Researcher: The target is alkylmercury lyase from Clostridium butyricum.

Target sequence: MKTEIQEIVTRLDQQSNKGEGGESMKWLFRPLLQMLAGGESVTIEDMATTTGKPVEEVKKVLQSLPSVEIDEQGRVVGLGLTLIPTPHHFTVDGKQLYAWCALDTLIFPALIGRSVNIESPCHSTGEPIRLNVEPDHIVSVEPSTAVVSIVTPDDMSSIRTAFCNEVHFFSSPNAAEDWLDQHPGGKVLSVEDAFELGRLMGTRYEESRPANGSCCHI

Starting binder: HYNLKINLKKMSDEQIRDIFDAIIDVYEENGIYPESEMEEFQAEMRLFEFSFFYENSDENYELLYELLLFVIEEAGEHGEELQKVLESLQ

The two are predicted to dock like this:
Amino acid sequence: MKTEIQEIVTRLDQQSNKGEGGESMKWLFRPLLQMLAGGESVTIEDMATTTGKPVEEVKKVLQSLPSVEIDEQGRVVGLGLTLIPTPHHFTVDGKQLYAWCALDTLIFPALIGRSVNIESPCHSTGEPIRLNVEPDHIVSVEPSTAVVSIVTPDDMSSIRTAFCNEVHFFSSPNAAEDWLDQHPGGKVLSVEDAFELGRLMGTRYEESRPANGSCCHI
Amino acid sequence: HYNLKINLKKMSDEQIRDIFDAIIDVYEENGIYPESEMEEFQAEMRLFEFSFFYENSDENYELLYELLLFVIEEAGEHGEELQKVLESLQ
């Protein structure tokens, strides 16, 4: 019975995959995140090699992403996970990266397959919020009362400005009250509930593979 | 099984958002799932809500109607209560 609900939700999620990057994100995003997690910018050539796509196809997809962060040498420095400083600190294997929003910090550990230390200020109070997140669960949250804001989109032109900029950590439900008053379609979730939502959202970036299991590492 | 009397296309965005809160509230208040399964169920309802508003199409309303029939049936003995709550939102 629960499987059928999940199937209906998946059907709707697949239909609404026409956002930024569309179908190309299914083969692009996870490999890009894994490469960025190494702490260095990513060349188009490395993207093409890792994904098995022609360089020109990778270029075309990247050019279609209004939010992608590219340096002066044409290398990718960010897409959700970024080398460019944000308030959302994302430390993996001793390398300091950043995320565009609070929910990203909860989604990406599963996609990169690594344990992460997260530090982000409470959006209203500035109090530091610290998490340790593994690919399949949250190890710790400080303060334990921390919550995450989320919005539902309103036919947005850019996912980063319409969604990510409204997705914050708050140190407690009380700290999020003014935000909720200002966002009628907004919700505030516990960090655990936000993690579970993020897990579901991340499943859209699983790639199809031949049965021989070409994955040889992670 | 259920003949749900609801016209989703006539409902405002706020009324549609209230649907998901109503489903979650009825499930939680009646203990339909244990806590860990309830967390996953709530996340599924929030993902559906997010995806519903991301791109508005007629198929979204058809899928929402199918979802409502399913969550009413899954509520078991509480299905009639849920159906009445949902119909009251319009």

Modeller: All structures and changes in binding here are computed predictions, unconfirmed by measurement.

Researcher: The first step swaps Glu39 to Lys and Phe48 to Leu in the binder's second helix. What happens?

Modeller: The score is about level, so the start remains the current lead. Glu39 sits near the like-charged target Asp193, which Lys39 only grazes. Leu48 keeps phenylalanine's contacts with target Val9 and Leu12 and adds Ile8, suggesting the ring is dispensable.

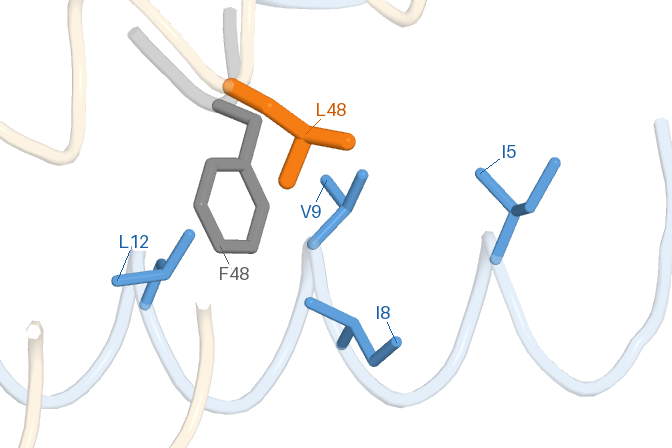
Phe48 to Leu, old side chain gray and new orange, with target Ile5, Ile8, Val9 and Leu12 in blue. Here and below, any dashes link polar atoms that lie close in one sampled model; the text counts only contacts that most of the models share.

Researcher: What about Arg46 to Leu in that helix, with Ser57 to Asp in a loop?

Modeller: The calculation strongly disfavors them and cannot place the binder reliably. Arg46 lies against target Lys187 and Leu197, while Ser57 only brushes Gln15. Arginine may be useful despite the nearby positive charge, but neither swap is tested alone.

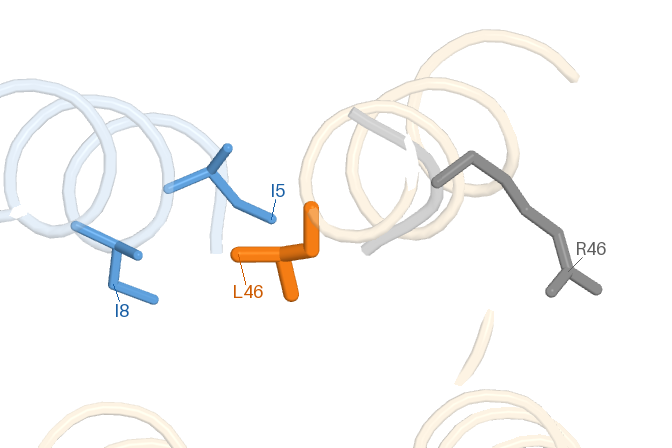
Arg46 to Leu, the old binder overlaid on the new pose, with target Ile5 and Ile8.

Researcher: Asp21 to Glu in the first helix, and Leu47 to Phe in the second?

Modeller: Predicted binding is far weaker, with no trustworthy placement. Asp21 hardly reaches target Lys187, whereas Leu47 nestles against target Val9 and Leu200, where a ring may fit poorly.

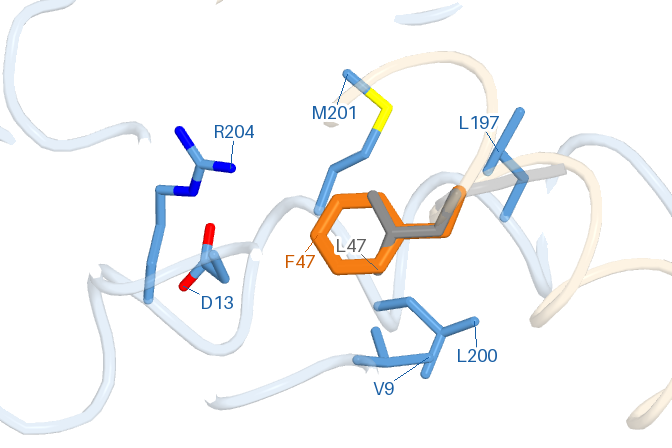
Leu47 to Phe, with target Val9, Leu197, Leu200 and Met201.

Researcher: Glu14 to Val in the first helix, and Ser51 to Trp in the second?

Modeller: That design is inferior by the score. Position 14 has no lasting contact either way. Trp51 retains serine's packing on target Leu12 and hydrogen bond to Asp13, and reaches Lys18 and Arg204. However, binder Glu49 loses its salt bridge to target Lys187, so the bulk may unsettle other contacts.

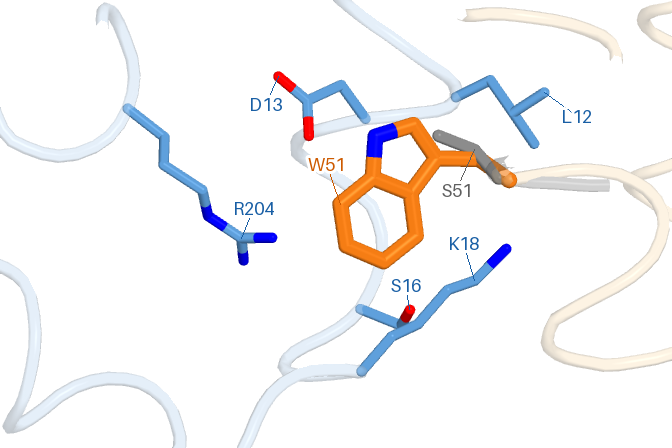
Ser51 to Trp, with target Leu12, Asp13, Lys18 and Arg204.

Researcher: Glu37 to Ser and Ala43 to Asn, both in the second helix?

Modeller: These are heavily disfavored by the calculation, and the pose becomes uncertain. Glu37 only skims target Lys2. Ala43 rests against target Glu196 and Leu197, perhaps leaving little room for a larger, polar group.

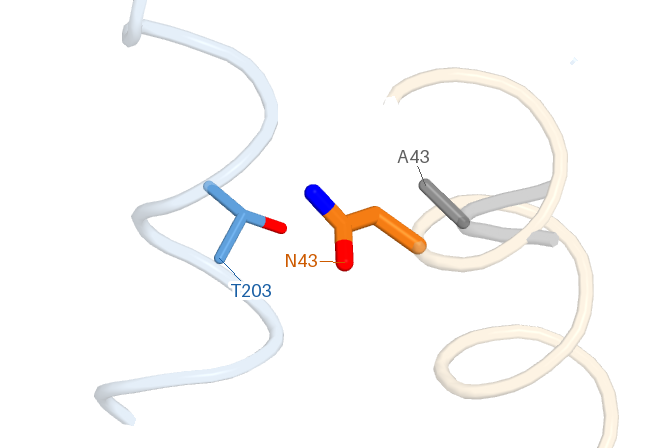
Ala43 to Asn, the old binder overlaid on the new pose, with target Thr203.

Researcher: Leu47 to Ile, with Glu73 to Phe in the third helix?

Modeller: The pair is far inferior by the score and has no dependable pose. Glu73 scarcely meets target Met1. Isoleucine branches nearer the backbone than leucine, so shape may matter beside target Val9 and Leu200, though Phe73 could also be responsible.

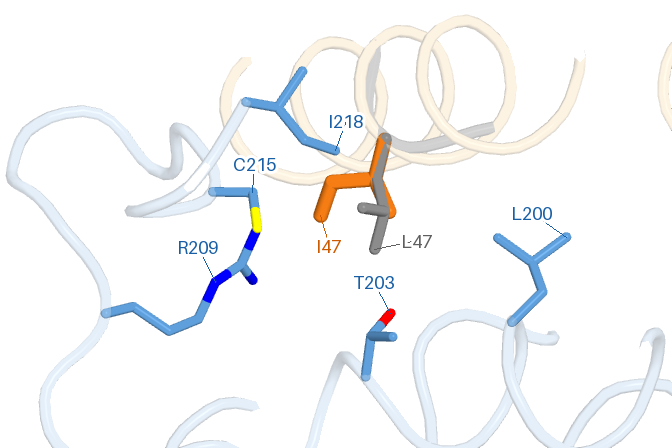
Leu47 to Ile, the old binder overlaid on the new pose, with target Leu200, Thr203 and Ile218.

Researcher: Glu39 to Arg, with Phe70 to Ala in the third helix?

Modeller: This is predicted to bind much more tightly and becomes the current lead. Arg39 replaces the repulsion at target Asp193 with a salt bridge, which lysine did not form, and lies along Glu192 and Glu196. Ala70 keeps target Glu4 but gives up Met1, Ile5 and Ile8. The charge pairing is a plausible cause, although removing the ring may contribute.

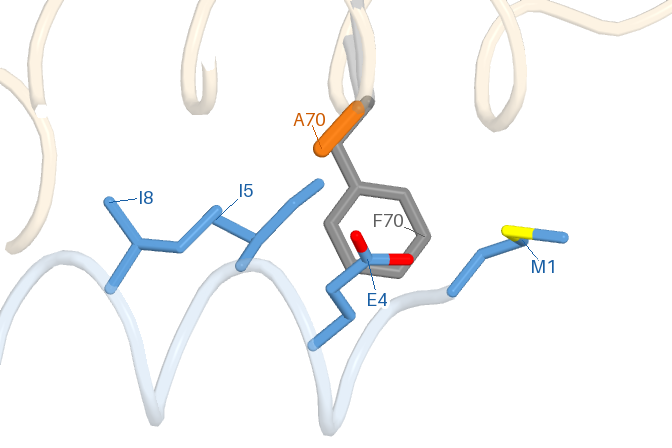
Phe70 to Ala, with target Met1, Glu4, Ile5 and Ile8.

Researcher: Phe48 to Ala and Tyr54 to Met, in the second helix?

Modeller: The calculation favors them, and both carry forward. Ala48 keeps target Val9 and releases Leu12. Met54 holds target Ser16, as tyrosine did, and trades Ile159 for Pro153 and Met156. A flexible, nonpolar chain may suit those loop residues, but the swaps cannot be separated.

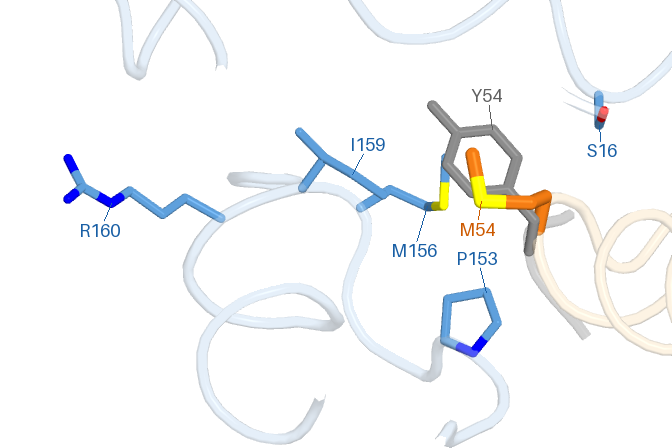
Tyr54 to Met, with target Ser16, Pro153, Met156 and Ile159.

Researcher: Arg17 to Trp in the first helix, with Ser51 to Tyr?

Modeller: Binding is predicted to be weaker than for the current lead. Trp17 preserves arginine's hydrogen bond to target Thr152. Tyr51 exchanges serine's bond to target Asp13 for bonds to Ser16 and Arg204. Binder Glu49 again loses its salt bridge, and a large ring at 51 is again a possible culprit.

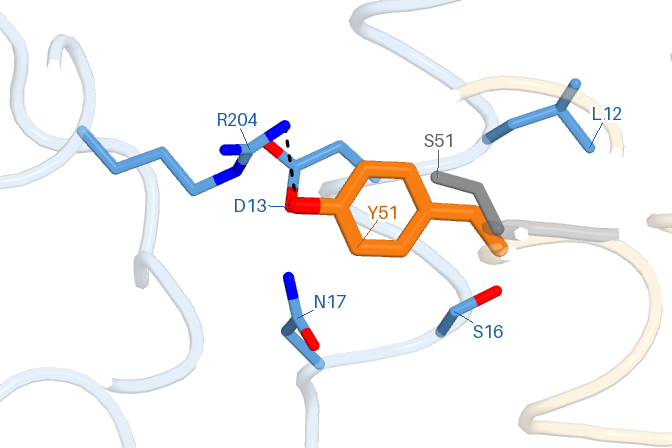
Ser51 to Tyr, with target Leu12, Asp13, Ser16 and Arg204.

Researcher: Glu14 to Gln, with Glu55 to Asn in the loop after the second helix?

Modeller: The score hardly moves, and neither is kept. Gln14 just reaches target Pro184, and position 55 only brushes target Gln15 and Lys18 either way. Binder Glu49 loses its bridge here too, so that loss alone probably doesn't explain the earlier setbacks.

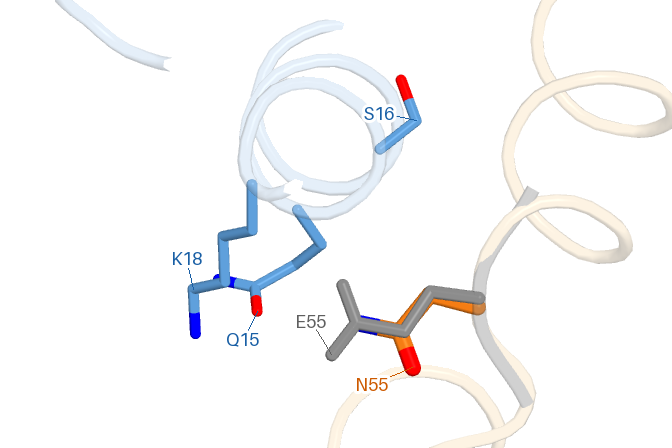
Glu55 to Asn, with target Gln15, Ser16 and Lys18.

Researcher: Ser51 to Leu, with Glu74 to Ile in the third helix?

Modeller: Predicted binding is about the same, so the current lead stands. Leu51 loses the hydrogen bond to target Asp13 but packs against it and Leu12, perhaps compensating. Ile74 keeps target Ile5 and trades Lys2 for Met1.

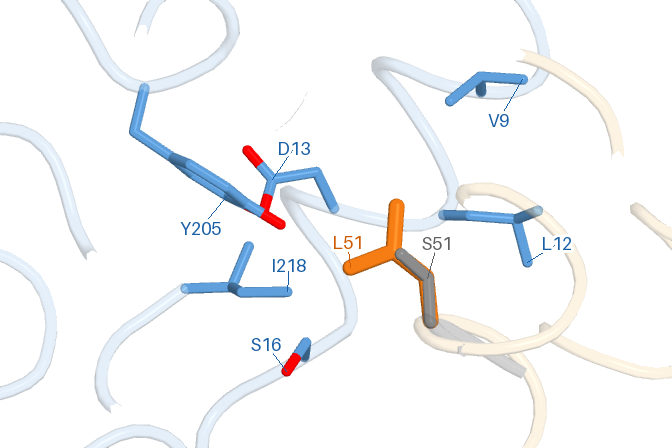
Ser51 to Leu, with target Val9, Leu12, Asp13 and Ser16.

Researcher: Met54 to Arg, with Leu63 to Ser in the third helix?

Modeller: This step is slightly inferior by the score. Arg54 hydrogen-bonds to target Ser16 and Asn17, but leaves Pro153 and approaches the positive Arg204. Ser63 keeps target Leu12, loses Arg11 and bonds to Gln15. The new polar contacts may not quite repay the lost packing.

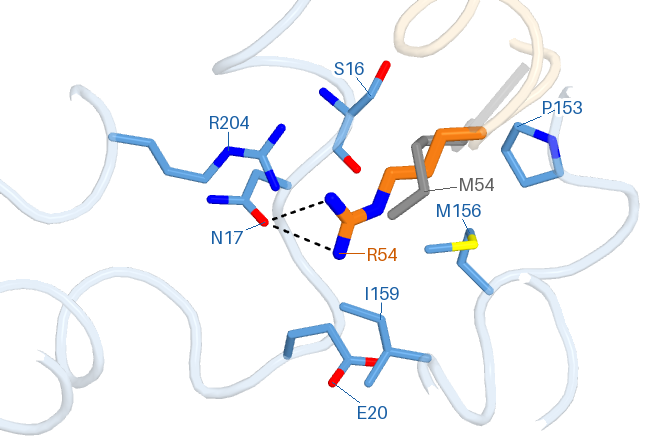
Met54 to Arg, with target Ser16, Asn17, Pro153 and Arg204.

Researcher: Glu44 to Leu in the second helix, with Glu55 to Asn?

Modeller: The calculation has no real preference, and neither is adopted. Leu44 adds target Gln6 and Val9 to glutamate's Met1 and Leu200, while Asn55 bonds to the backbone of target Gln15. Losses elsewhere, including binder Phe50 against target Pro153, may offset this.

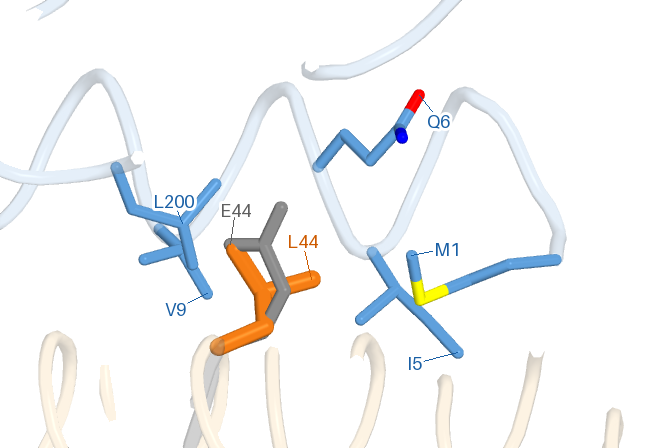
Glu44 to Leu, with target Met1, Gln6, Val9 and Leu200.

Researcher: Gln42 to Arg in the second helix, and Asn56 to Gln in the following loop?

Modeller: Slightly tighter binding is predicted, making this the current lead. Position 42 turns a hydrogen bond with target Asp193 into a salt bridge, while 56 makes no stable contact either way. Binder Phe50 and Met54 also gain target Ile159. Charge pairing is the likelier explanation, though it isn't isolated.

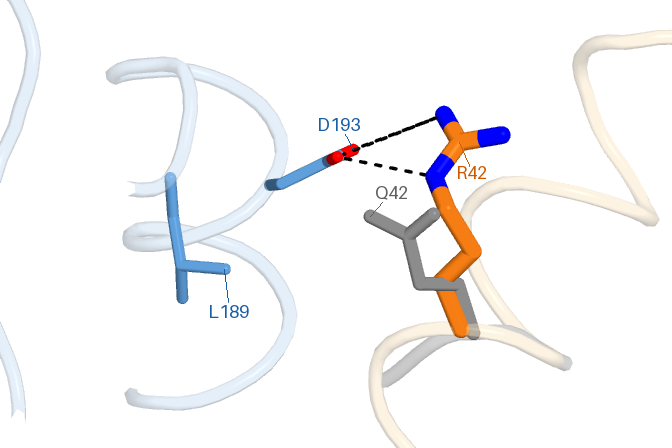
Gln42 to Arg, with target Leu189 and Asp193.

Researcher: Glu40 to Phe in the second helix, and Asn60 to Tyr in the third?

Modeller: The calculation disfavors them. Phe40 removes a negative charge near target Glu196 and meets Gln6 and Leu200. Tyr60 keeps asparagine's packing on target Leu12 and Gln15 and adds hydrogen bonds to the backbone there. Binder Arg17 loses its bond to target Thr152, but the contacts don't clearly explain the decline.

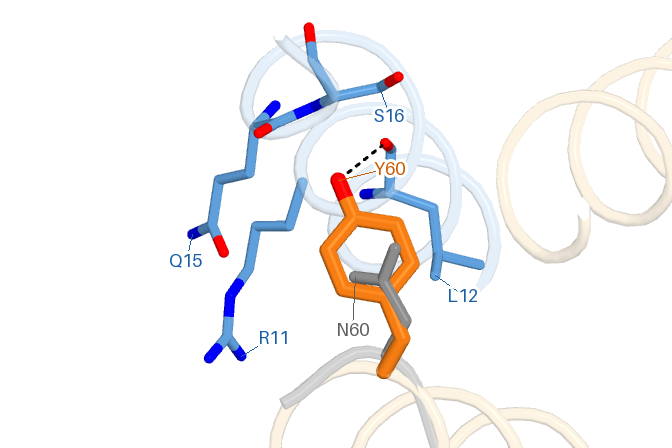
Asn60 to Tyr, with target Leu12, Gln15 and Ser16.

Researcher: How do Glu44 to Leu and Glu55 to Asn fare with Arg42 present?

Modeller: They roughly tie with the current lead by the score and are left out. Leu44 adds target Ile5 and Val9, and Asn55 again bonds to target Gln15. More contacts need not mean tighter predicted binding.

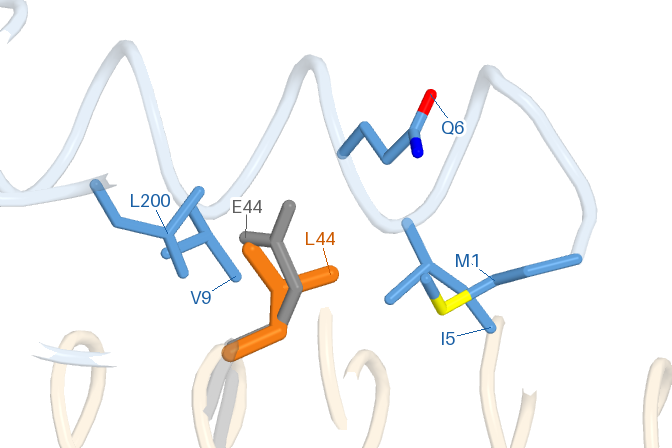
Glu44 to Leu, with target Met1, Ile5, Gln6, Val9 and Leu200.

Researcher: Asn60 to Leu and Leu63 to Val?

Modeller: This variant is predicted to bind far more weakly, and its placement is unreliable. Both original residues lean on target Leu12, with Asn60 also meeting Gln15 and Leu63 meeting Arg11. Losing the amide or shortening the leucine may spoil that fit.

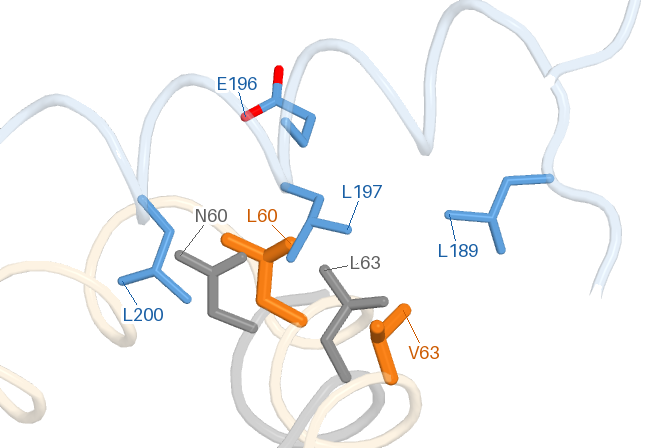
Asn60 to Leu and Leu63 to Val, the old binder overlaid on the new pose, with target Leu189, Glu196, Leu197 and Leu200.

Researcher: Pro34 to Asp in a loop, with Ser51 to Leu?

Modeller: The score is essentially unchanged, as is the current lead. Position 34 has no steady partner before or after. Leu51 again trades the hydrogen bond to target Asp13 for packing, and its backbone bonds to target Ser16.

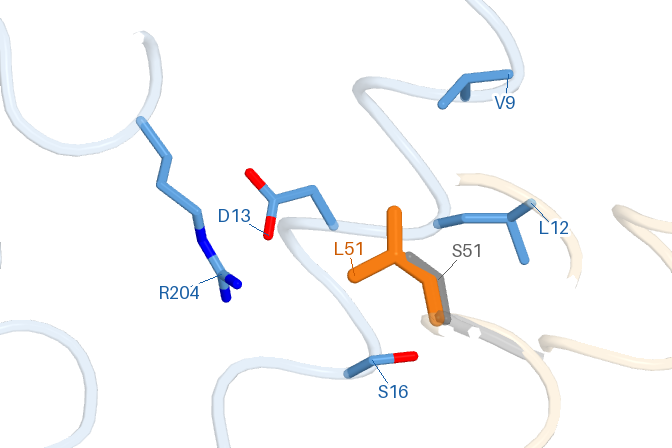
Ser51 to Leu, with target Leu12, Asp13, Ser16 and Arg204.

Researcher: Which design is best overall?

Modeller: The one carrying Arg39, Arg42, Ala48, Met54, Gln56 and Ala70. It is far superior to the start by the score, with a confidently predicted interface.

Its sequence: HYNLKINLKKMSDEQIRDIFDAIIDVYEENGIYPESEMREFRAEMRLAEFSFFMEQSDENYELLYELLLAVIEEAGEHGEELQKVLESLQ

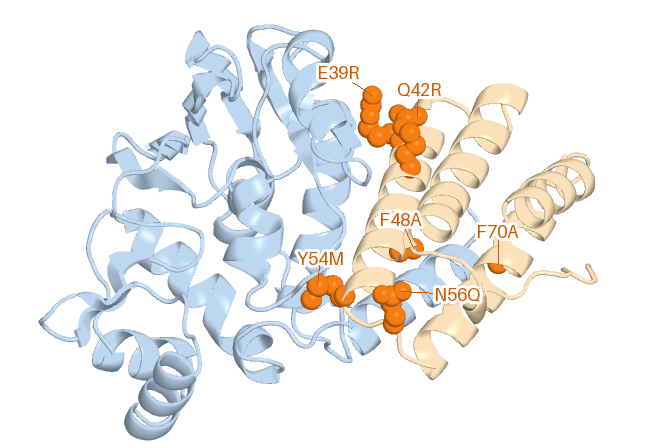
The whole final complex, target pale blue and binder pale orange, with side chains that differ from the start as orange spheres.

Researcher: What does this target want from a binder?

Modeller: The swaps come in pairs, so each preference is an inference. The predictions favor arginines at binder positions 39 and 42, facing target Asp193. Beside them runs a nonpolar core: small Ala43 against target Leu197, Leu47 against target Val9 and Leu200, and Phe50 and flexible Met54 against target Pro153 and Ile159. They also favor keeping binder Arg46, along with Asn60 and Leu63 over target Leu12. Alanine suffices at 48 and 70, and position 51 accepts serine or leucine.

The calculations argue against large rings at 51, a different shape at 47, a larger polar residue at 43, and bulky hydrophobic replacements at 60.